Tuning an antibody Fv against a bacterial OB-fold protein

The target is a protein from Pseudomonadota annotated as a nucleic acid binding OB-fold of the tRNA/helicase type, and the sequence used here may be just one domain of it. The site is mostly beta strand, with short loops, and mixes hydrophobic side chains with charged ones and accessible backbone.

Target sequence: MRAGARGAALAFACAIALAGCDYLPFGYTSIKEITEAPARFKGKEIKLKGKAEGATSLLGFRAFLLRDDTGEIMVVTTGELPASGASVALKGTVKSAMIIGGSSVGLRVEETKRLR

The starting Fv: VH: DVQLQESGPSLVKPSQTLSLTCSVTGDSISSDAWSWIRKFPGNRLEYMGYVNLRGTTGYNPSLKSRISITRDTSKNQYYLDLNSVTTEDTATYYCANIFFDYWGQGTLVTVSA VL: DIVLTQSPATLSVTPGNSVSLSCRASQSVEVWLHWYQQKSHESPRLLIKYRSIRASGIPSRFRGRGRGTRFRLSINSVETEDFGMYFCQQIHNDLYTFGGGTKLEIK

Here is the predicted structure of the unmutated complex.
């Protein structure tokens, strides 16, 4: 029995239809989509690509800033930190610490897999 | 809505421990990290330290063994303890979230004999 | 420690004019620099994160730029609500430091 699979397929189709009409067809998510409506992505795995802008140790995490044509977002990783200016593609999950006044605070992507 | 509020005594005597609470209402603190920052007379800001969602802390070396930041997730609160205070610890104390884009209102603590 | 030096210490401006505030780091902080506004009796308000990204709700007249050791905050056509203190903060690695501030005041 695959009731969960049918439910997941319906949710996937609805999300694709909504996102595809506004921003991107499939595959990579734009950083602006995340920063404008982070609650829609919270906890979900997405693909990002862009250029790395540097690295830091942030509150005990390894992190870098990822830039695409639409914006920049912090990526937290346990993997290798990319060189500044390097092209990066990754899978990750959108995380935020809390919602304050309708806005997500502490917004970041936690990398789950480096694609390149 | 979510609020951060600092609370604690407004006056502490030298050599005592300054103890402050940051209360978070409207959401759980267990999903993030929280920081303490203070502002001295004369507008100098100093980052004091953090506690993260796993309970790991990091402290400003200038505060070394005097500082302790802890949390109680059942009360949704973070705590600052600063030992052996002097008049130089007089400041407004703030709690803030991991990325510093939201701060509490601040609480003035005066250290005076 | 990474020392952030802000200049000028005080900047007097007539509303409508534009200004630029400087923050210099003693060593590279790459892109990891924030700007804050603090008005009297208020908490710091994040204006610019990661050298150049406006925080939510910040008007477009605020612009940040820079990299490494040199950073600037520009305010085009200063409005009366913009007067107050401005601080830079670096978040490169765990020890986060603040600049000494620039007071923006009415001329």
């Amino acid at each position: 029995m695959r009731a969960g699979a049918r439910g997941a397929a319906l949710a996937f189709a609805c999300a694709i239809a909504l996102a595809g009409c506004d921003y991107l067809p499939f595959g990579y998510t734009s950083i602006k989509e995340i920063t404008e409506a982070p609650a829609r992505f919270k906890g979900k795995e997405i693909k990002l690509k862009g250029k790395a802008e540097g690295a830091t140790s942030l509150l005990g995490f390894r992190a870098f800033l990822l830039r695409d044509d639409t914006g920049e977002i912090m990526v937290v990783t346990t993997g290798e930190l990319p060189a500044s200016g390097a092209s990066v593609a990754l899978k990750g999950t959108v995380k935020s610490a809390m919602i304050i006044g309708g806005s997500s605070v502490g917004l970041r992507v936690e990398e789950t897999k480096r694609l390149r | 809505d979510v609020q951060l509020q600092e609370s604690g005594p407004s006056l502490v005597k030298p050599s005592q421990t300054l103890s402050l609470t940051c209360s978070v209402t409207g959401d759980s603190i267990s999903s993030d990290a929280w920081s303490w920052i203070r502002k001295f007379p004369g507008n100098r800001l100093e980052y004091m330290g953090y506690v993260n969602l796993r309970g790991t802390t990091g402290y400003n070396p200038s505060l070394k063994s005097r500082i302790s930041i802890t949390r109680d997730t059942s009360k949704n609160q973070y705590y600052l303890d600063l030992n052996s205070v002097t008049t130089e610890d007089t400041a407004t104390y703030y709690c803030a979230n991991i990325f510093f884009d939201y701060w509490g209102q601040g609480t003035l603590v005066t250290v005076s004999a | 420690d990474i020392v952030l030096t802000q200049s000028p210490a005080t900047l007097s401006v007539t509303p409508g004019n534009s200004v630029s505030l400087s923050c210099r780091a003693s060593q590279s902080v790459e892109v990891w620099l924030h700007w804050y506004q603090q008005k009297s009796h208020e908490s710091p308000r994040l204006l610019i994160k990661y050298r150049s990204i406006r925080a939510s709700g910040i008007p477009s007249r605020f612009r940040g730029r820079g990299r490494g050791t040199r950073f600037r905050l520009s305010i085009n056509s200063v409005e009366t609500e913009d007067f107050g203190m401005y601080f830079c903060q670096q978040i490169h690695n765990d020890l986060y430091t603040f600049g000494g501030g620039t007071k923006l005041e009415i001329k």

Antibody residues carry the prefix H: for the heavy chain or L: for the light chain, and target residues have no prefix. Numbering runs sequentially along each chain and follows no antibody scheme. All structures and outcomes here are computed predictions, and none has been measured at the bench.

In the starting model, the light chain lies along the strand from Glu53 to Ser57 and reaches across to Leu65 and Glu72. Both chains meet the loop at Leu59, and the heavy chain continues toward Met98, Val105 and Arg108. Each candidate is built on the baseline, the best design so far, and judged against it.

1. Isoleucine in place of L:Trp32 is expected to hurt badly. This CDR-L1 tryptophan lies across Gly54, Ala55, Thr56, Phe64 and Leu65 and hydrogen bonds to the Ala55 backbone. With isoleucine, the Fv can no longer be placed reliably on the target. A short, branched side chain probably cannot cover so broad a patch, and it has no counterpart to the indole NH. The starting design remains the baseline.

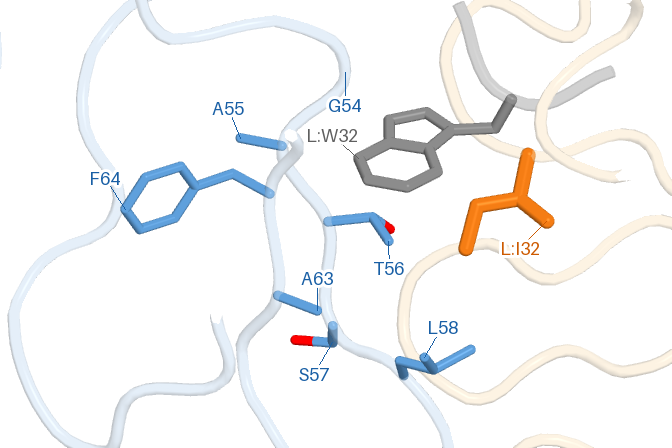
Isoleucine (orange) in place of L:Trp32 (gray), with target residues including Gly54, Ala55, Thr56 and Phe64 in blue. Here and below, any dashes link polar atoms that lie close in one sampled model; the discussion ignores those that don't recur across predictions.

2. Arginine in place of H:Ser31, together with glycine in place of H:Ile98, is expected to help. The CDR-H1 serine only grazes Arg108, and the arginine ends up near Lys42, an unpromising pairing of positive charges. In CDR-H3, glycine gives up most of the isoleucine's contact with Leu59. The gains appear elsewhere: H:Asn52 hydrogen bonds to the Leu59 backbone, H:Arg54 meets Phe61, and L:Ile91 meets Leu58. Removing bulk may let the target loop settle more closely, though the two mutations are not tested separately. Both enter the baseline.

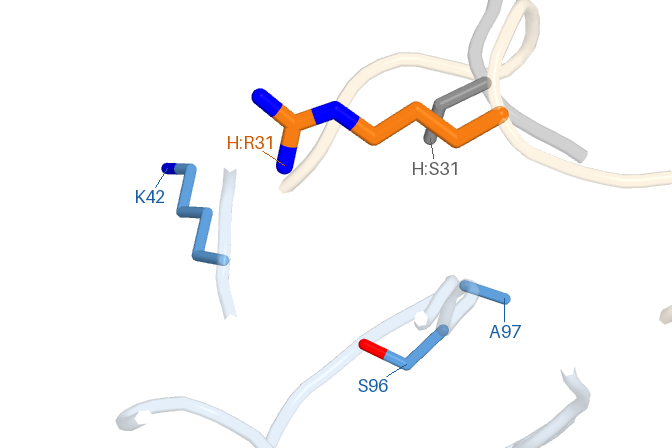
Arginine in place of H:Ser31, shown with the target's Lys42, Ser96 and Ala97.

3. The next candidate restores serine in place of H:Arg31 and puts arginine in place of H:Asn97, a combination expected to help. Position 31 leaves Lys42 and now hydrogen bonds to Arg108 through its backbone. H:Asn97 only skims Ala97, Met98 and Val105, while its replacement brings a positive charge near Arg108, which hardly explains an improvement. The heavy chain's N-terminus also resettles, with H:Asp1 against Met98 and Ile99, and H:Val2 trading its packing on Met98 for a hydrogen bond between backbones. Neither mutation can take sole credit. The baseline now differs from the start by H:Arg97 and H:Gly98.

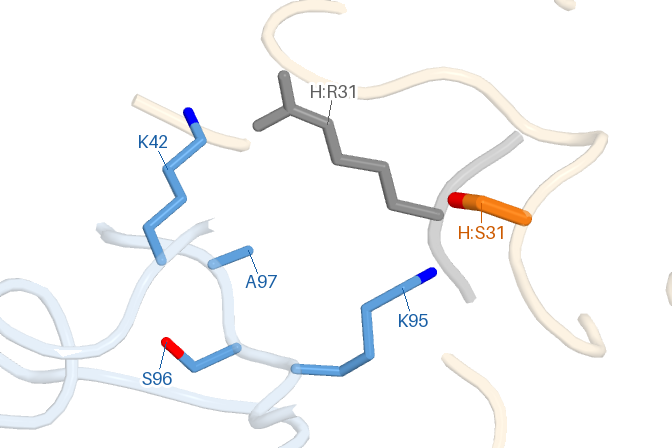
Serine in place of H:Arg31, with Lys42, Lys95, Ser96 and Ala97 of the target.

4. Serine in place of H:Asp32 and alanine in place of H:Gly98 are together expected to hurt a great deal. In this baseline the aspartate forms a salt bridge with Arg108, whereas serine finds no lasting partner. Alanine, like glycine, scarcely reaches Leu59. The backbone bond from H:Val2 to Met98 also goes, as does the contact of H:Phe99 with Phe61. The lost salt bridge is the most evident suspect, although the added methyl group could also disturb CDR-H3. Neither mutation is kept.

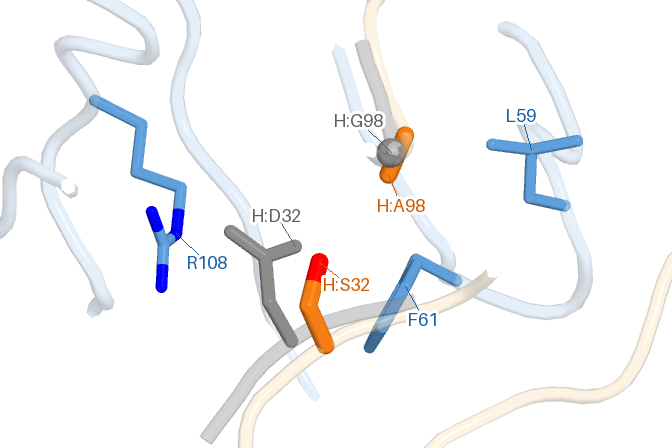
Serine in place of H:Asp32 and alanine in place of H:Gly98, near Leu59, Phe61 and Arg108.

5. With valine in place of H:Phe99 and phenylalanine in place of L:Tyr96, the changes are expected to hurt severely. The CDR-H3 phenylalanine spans Leu58, Phe61, Met74 and Arg108, and of these valine reaches only Leu58. In CDR-L3, the new ring still rests on Leu58 and Leu59 but lacks the hydroxyl that bonds to the Leu59 backbone. The Fv shifts on the target and its heavy-chain N-terminus loses contacts. Either the reduced packing or the missing hydrogen bond could be responsible, and the baseline stands.

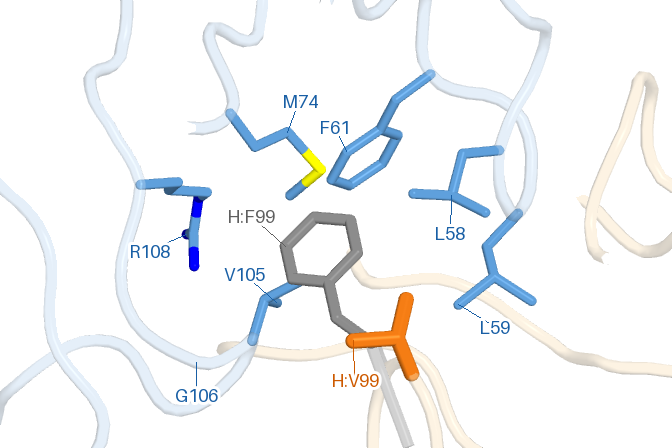
Valine in place of H:Phe99, among target residues including Leu58, Phe61, Met74 and Arg108.

6. Alanine in place of L:Val31, paired with asparagine in place of L:Trp32, is expected to hurt greatly. The valine only brushes Glu53 and Leu65, while the tryptophan covers Gly54 through Thr56 as well as Phe64. No dependable arrangement of the complex emerges. Asparagine can donate a hydrogen bond but offers little surface, so this result and the first candidate both suggest that the position needs a large, flat ring. The pair is dropped.

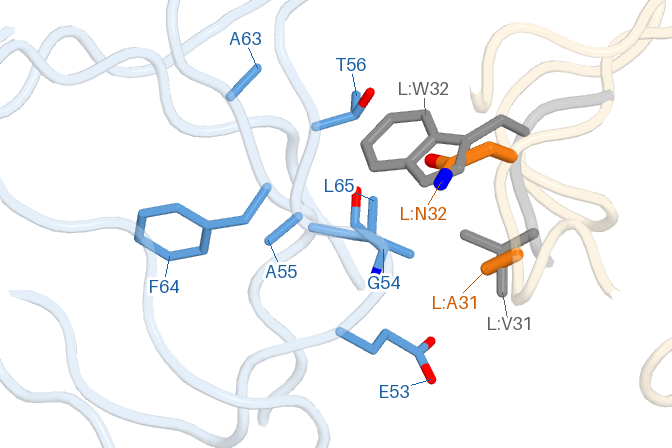
Asparagine in place of L:Trp32 and alanine in place of L:Val31, beside Glu53 to Thr56, Phe64 and Leu65.

7. Tryptophan in place of H:Asp32 with leucine in place of H:Tyr50 is likewise expected to hurt badly. The first mutation replaces Arg108's acidic partner with a bulky neutral ring, and the second removes a CDR-H2 aromatic that rests on Leu59. The position of the Fv becomes too uncertain to read new contacts or divide the blame. The baseline is unchanged.

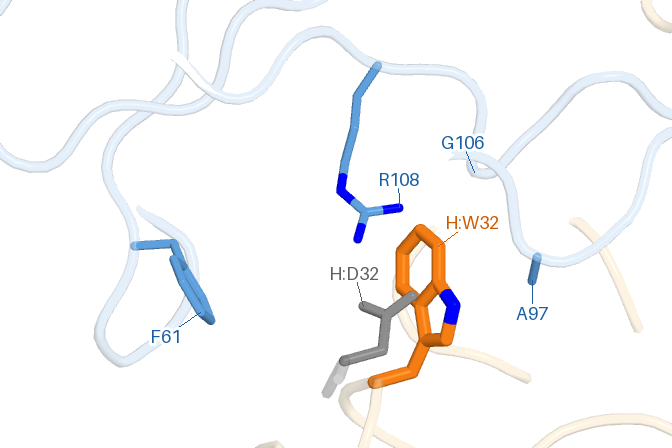
Tryptophan in place of H:Asp32, with the target's Phe61, Ala97, Gly106 and Arg108.

8. Histidine in place of H:Ser31 and leucine in place of H:Phe99 are jointly expected to hurt by a wide margin. Position 31 loses its backbone hydrogen bond to Arg108, and histidine makes no stable contact in return. Leucine retains Leu58 and Met74 but falls short of Phe61 and Arg108. The heavy-chain N-terminus again loses contacts with Met98 and Ile99. Both mutations withdraw a contact from Arg108, so their effects may compound. Neither goes forward.

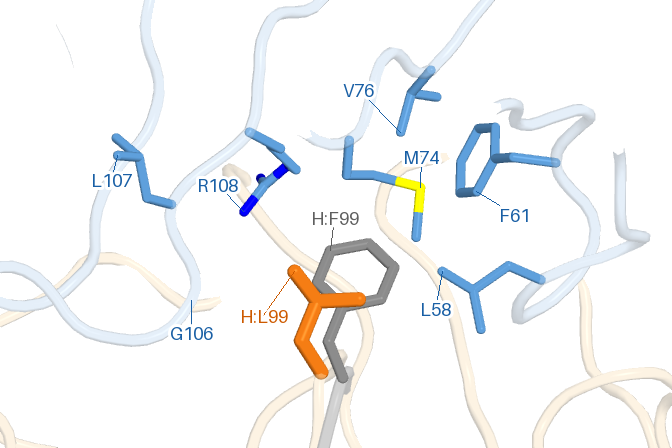
Leucine in place of H:Phe99, surrounded by Leu58, Phe61, Met74, Val76 and Arg108.

9. Putting leucine in place of H:Gly98 and tryptophan in place of L:Arg51 is expected to hurt heavily. The CDR-L2 arginine forms salt bridges with Glu53 and Glu72, which tryptophan cannot reproduce, and leucine adds bulk where glycine sits just at the edge of Leu59. The complex has no well-defined placement afterward. Leaving the glutamates without this partner is a plausible cause, but crowding in CDR-H3 may contribute. The candidate is set aside.

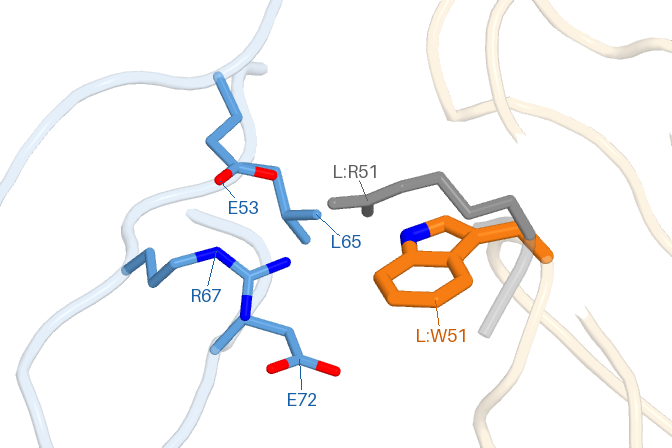
Tryptophan in place of L:Arg51, facing Glu53, Leu65, Arg67 and Glu72.

10. Tyrosine in place of H:Asp32, on its own, is expected to hurt sharply. The side chain can no longer form a salt bridge with Arg108, and the Fv is not placed with any certainty. This isolates a position previously changed only in pairs. Since small serine and large aromatics all appear in poor candidates, the missing negative charge is the simplest common explanation. Aspartate stays.

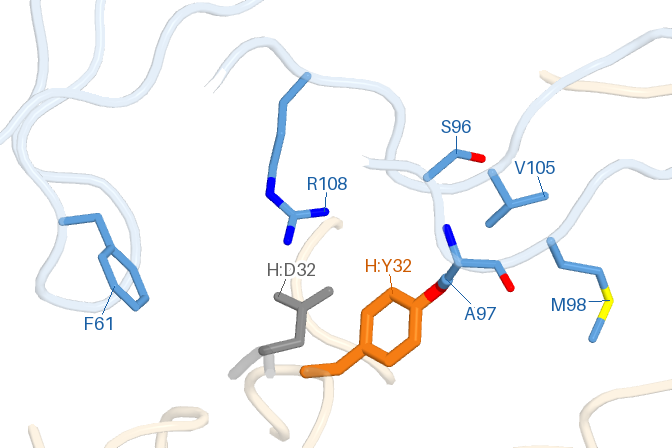
Tyrosine in place of H:Asp32, near target residues including Phe61, Ala97, Val105 and Arg108.

11. A candidate with phenylalanine in place of H:Leu53 and proline in place of H:Phe99 is expected to hurt very substantially. Position 53 in CDR-H2 contacts Phe61 with either side chain. Proline touches Leu58 and Leu59 but abandons Phe61, Met74 and Arg108, and it also restricts the CDR-H3 backbone. The visible losses point to proline, although it is not tested alone. The baseline holds.

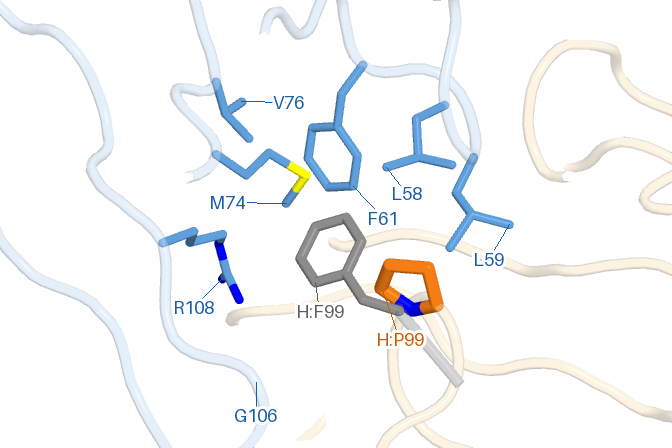
Proline in place of H:Phe99, with Leu58, Leu59, Phe61, Met74 and Arg108.

12. The single mutation to valine in place of H:Tyr50 is expected to hurt greatly. Both side chains contact Leu59, so the local contacts do not explain the size of the effect. Farther away, H:Ala33 loses Phe61, H:Asp1 loses Ile99, and the backbone bond between H:Val2 and Met98 disappears. The larger ring may help set how the whole heavy chain sits on the target. Tyrosine is retained.

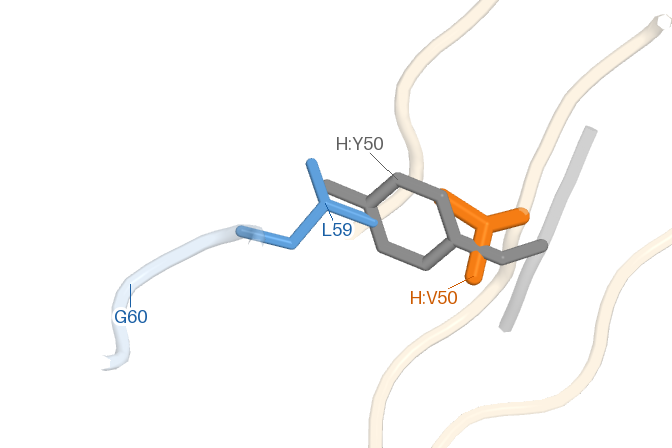
Valine in place of H:Tyr50, next to the target's Leu59 and Gly60.

13. Glutamine in place of L:Leu95 is expected to help. Neither residue makes a persistent target contact, so the effect is presumably indirect, perhaps through the shape of CDR-L3. Nearby, L:His92 now hydrogen bonds to Thr56 with its side chain instead of its backbone, and the L:Asn93 backbone gains a bond to the same residue. H:Phe99 picks up Leu59 as H:Phe100 lets it go, and H:Ala33 leaves Phe61. L:Gln95 joins H:Arg97 and H:Gly98 in the baseline.

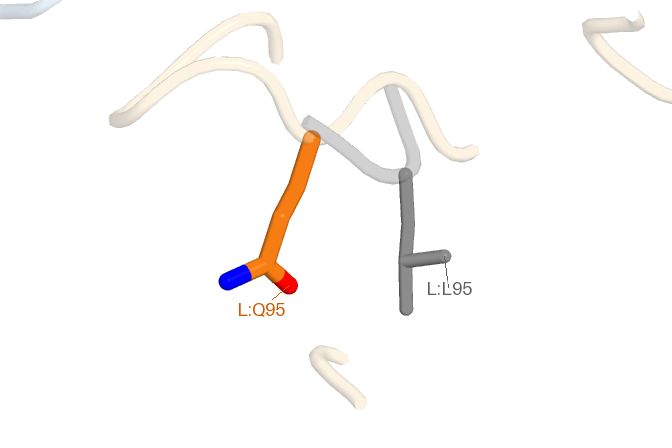
Glutamine in place of L:Leu95, with no target residue near enough to be drawn.

14. Valine in place of L:Tyr50 is expected to hurt. This CDR-L2 tyrosine covers both Leu65 and Met74, while valine reaches only Leu65. L:Asp94 also loses its hydrogen bond to the Gly60 backbone. New bonds from L:Lys49 to the Leu107 backbone and from L:Ser52 to Glu72 apparently do not compensate, which suggests that reaching across the hydrophobic patch matters more. The mutation is not carried forward.

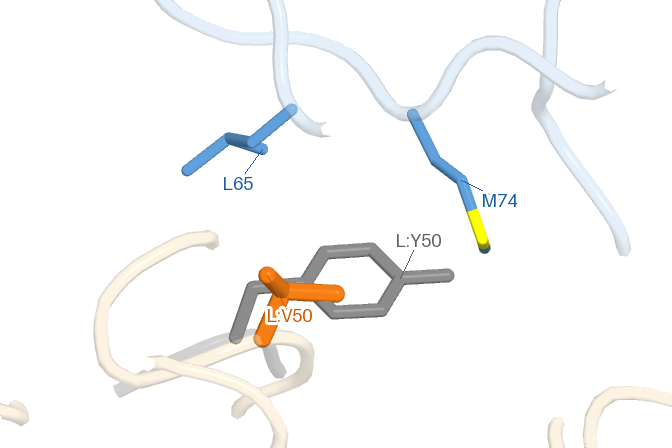
Valine in place of L:Tyr50, opposite Leu65 and Met74.

15. Returning to asparagine in place of H:Arg97, along with leucine in place of H:Phe99, is expected to make little difference. Asparagine gives up most of the packing on Val105 but removes the positive charge near Arg108. Leucine contacts Met74 and Gly106, a smaller footprint than the ring's. Meanwhile H:Asp27 gains a salt bridge with Lys42, and H:Val2 exchanges its backbone bond to Met98 for packing. Gains and losses may cancel. Leucine at 99 is thus tolerable in this setting, which cautions against blaming it alone for candidate 8. With no clear gain, the baseline stays.

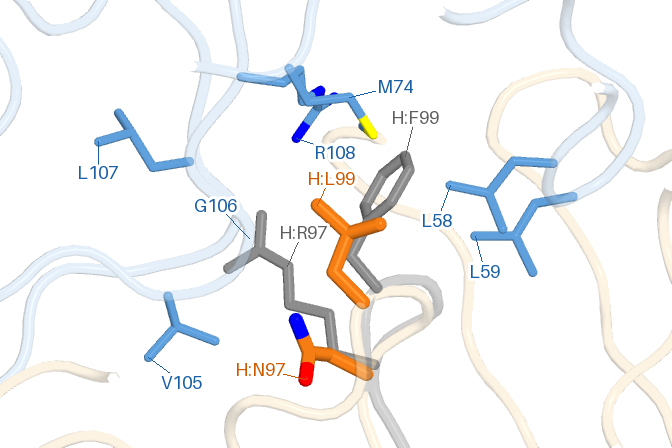
Leucine in place of H:Phe99 and asparagine in place of H:Arg97, with Leu58, Met74, Val105, Gly106 and Arg108.

16. Phenylalanine in place of H:Ser35, combined with arginine in place of H:Tyr50, is expected to hurt badly. The new CDR-H1 ring packs against Leu59, which serine hardly reaches. Arginine also touches Leu59, but loses the packing and backbone hydrogen bond that tyrosine makes with Gly60 in this baseline. The salt bridge from H:Asp32 to Arg108 and the backbone bond from H:Val2 to Met98 both break. Crowding around Leu59 may displace the heavy chain, though removing this tyrosine is already costly by itself. Neither mutation is kept.

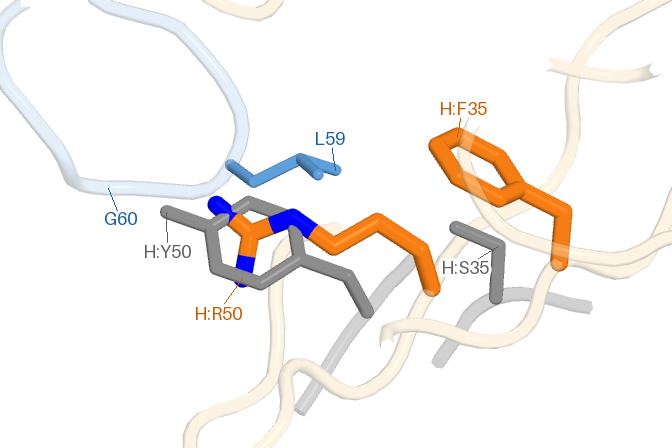
Arginine in place of H:Tyr50 and phenylalanine in place of H:Ser35, beside Leu59 and Gly60.

The best design overall is candidate 13, with arginine in place of H:Asn97, glycine in place of H:Ile98 and glutamine in place of L:Leu95. It is predicted to bind far better than the starting Fv, and its interface is modelled with confidence.

Final sequence: VH: DVQLQESGPSLVKPSQTLSLTCSVTGDSISSDAWSWIRKFPGNRLEYMGYVNLRGTTGYNPSLKSRISITRDTSKNQYYLDLNSVTTEDTATYYCARGFFDYWGQGTLVTVSA VL: DIVLTQSPATLSVTPGNSVSLSCRASQSVEVWLHWYQQKSHESPRLLIKYRSIRASGIPSRFRGRGRGTRFRLSINSVETEDFGMYFCQQIHNDQYTFGGGTKLEIK

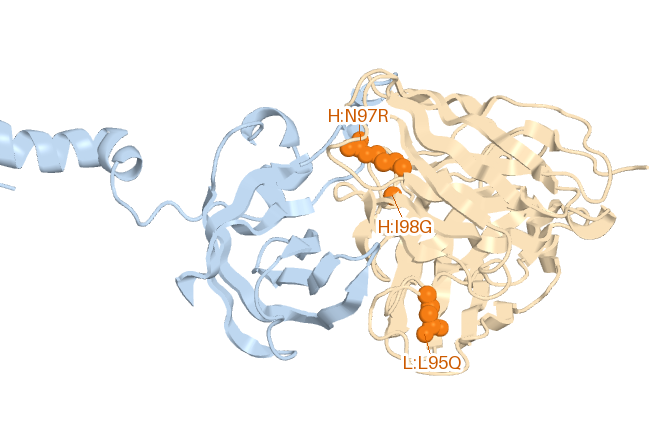
The final complex, with the target in pale blue, the Fv in pale orange and the side chains that differ from the start as orange spheres.

For this target, the predictions favor broad aromatic side chains over the central surface: tryptophan at L:32 across Gly54 to Thr56 and Phe64, tyrosine at L:50 over Leu65 and Met74, and tyrosine at H:50 against Leu59 and Gly60. They also favor aspartate at H:32 opposite Arg108. Single mutations support each of these choices. Evidence from paired mutations, which is less direct, favors arginine at L:51 between Glu53 and Glu72, tyrosine at L:96 for the Leu59 backbone, serine at H:31, and glycine at H:98 alongside arginine at H:97. Phenylalanine at H:99 has the widest reach of the residues tried there, though leucine can serve in one setting. Glutamine is preferred to leucine at L:95, apparently for its effect on neighboring contacts. The changes to avoid are shrinking the central aromatics, removing the charged partners of Arg108 and the glutamates, and probably adding bulk beside the Leu59 loop.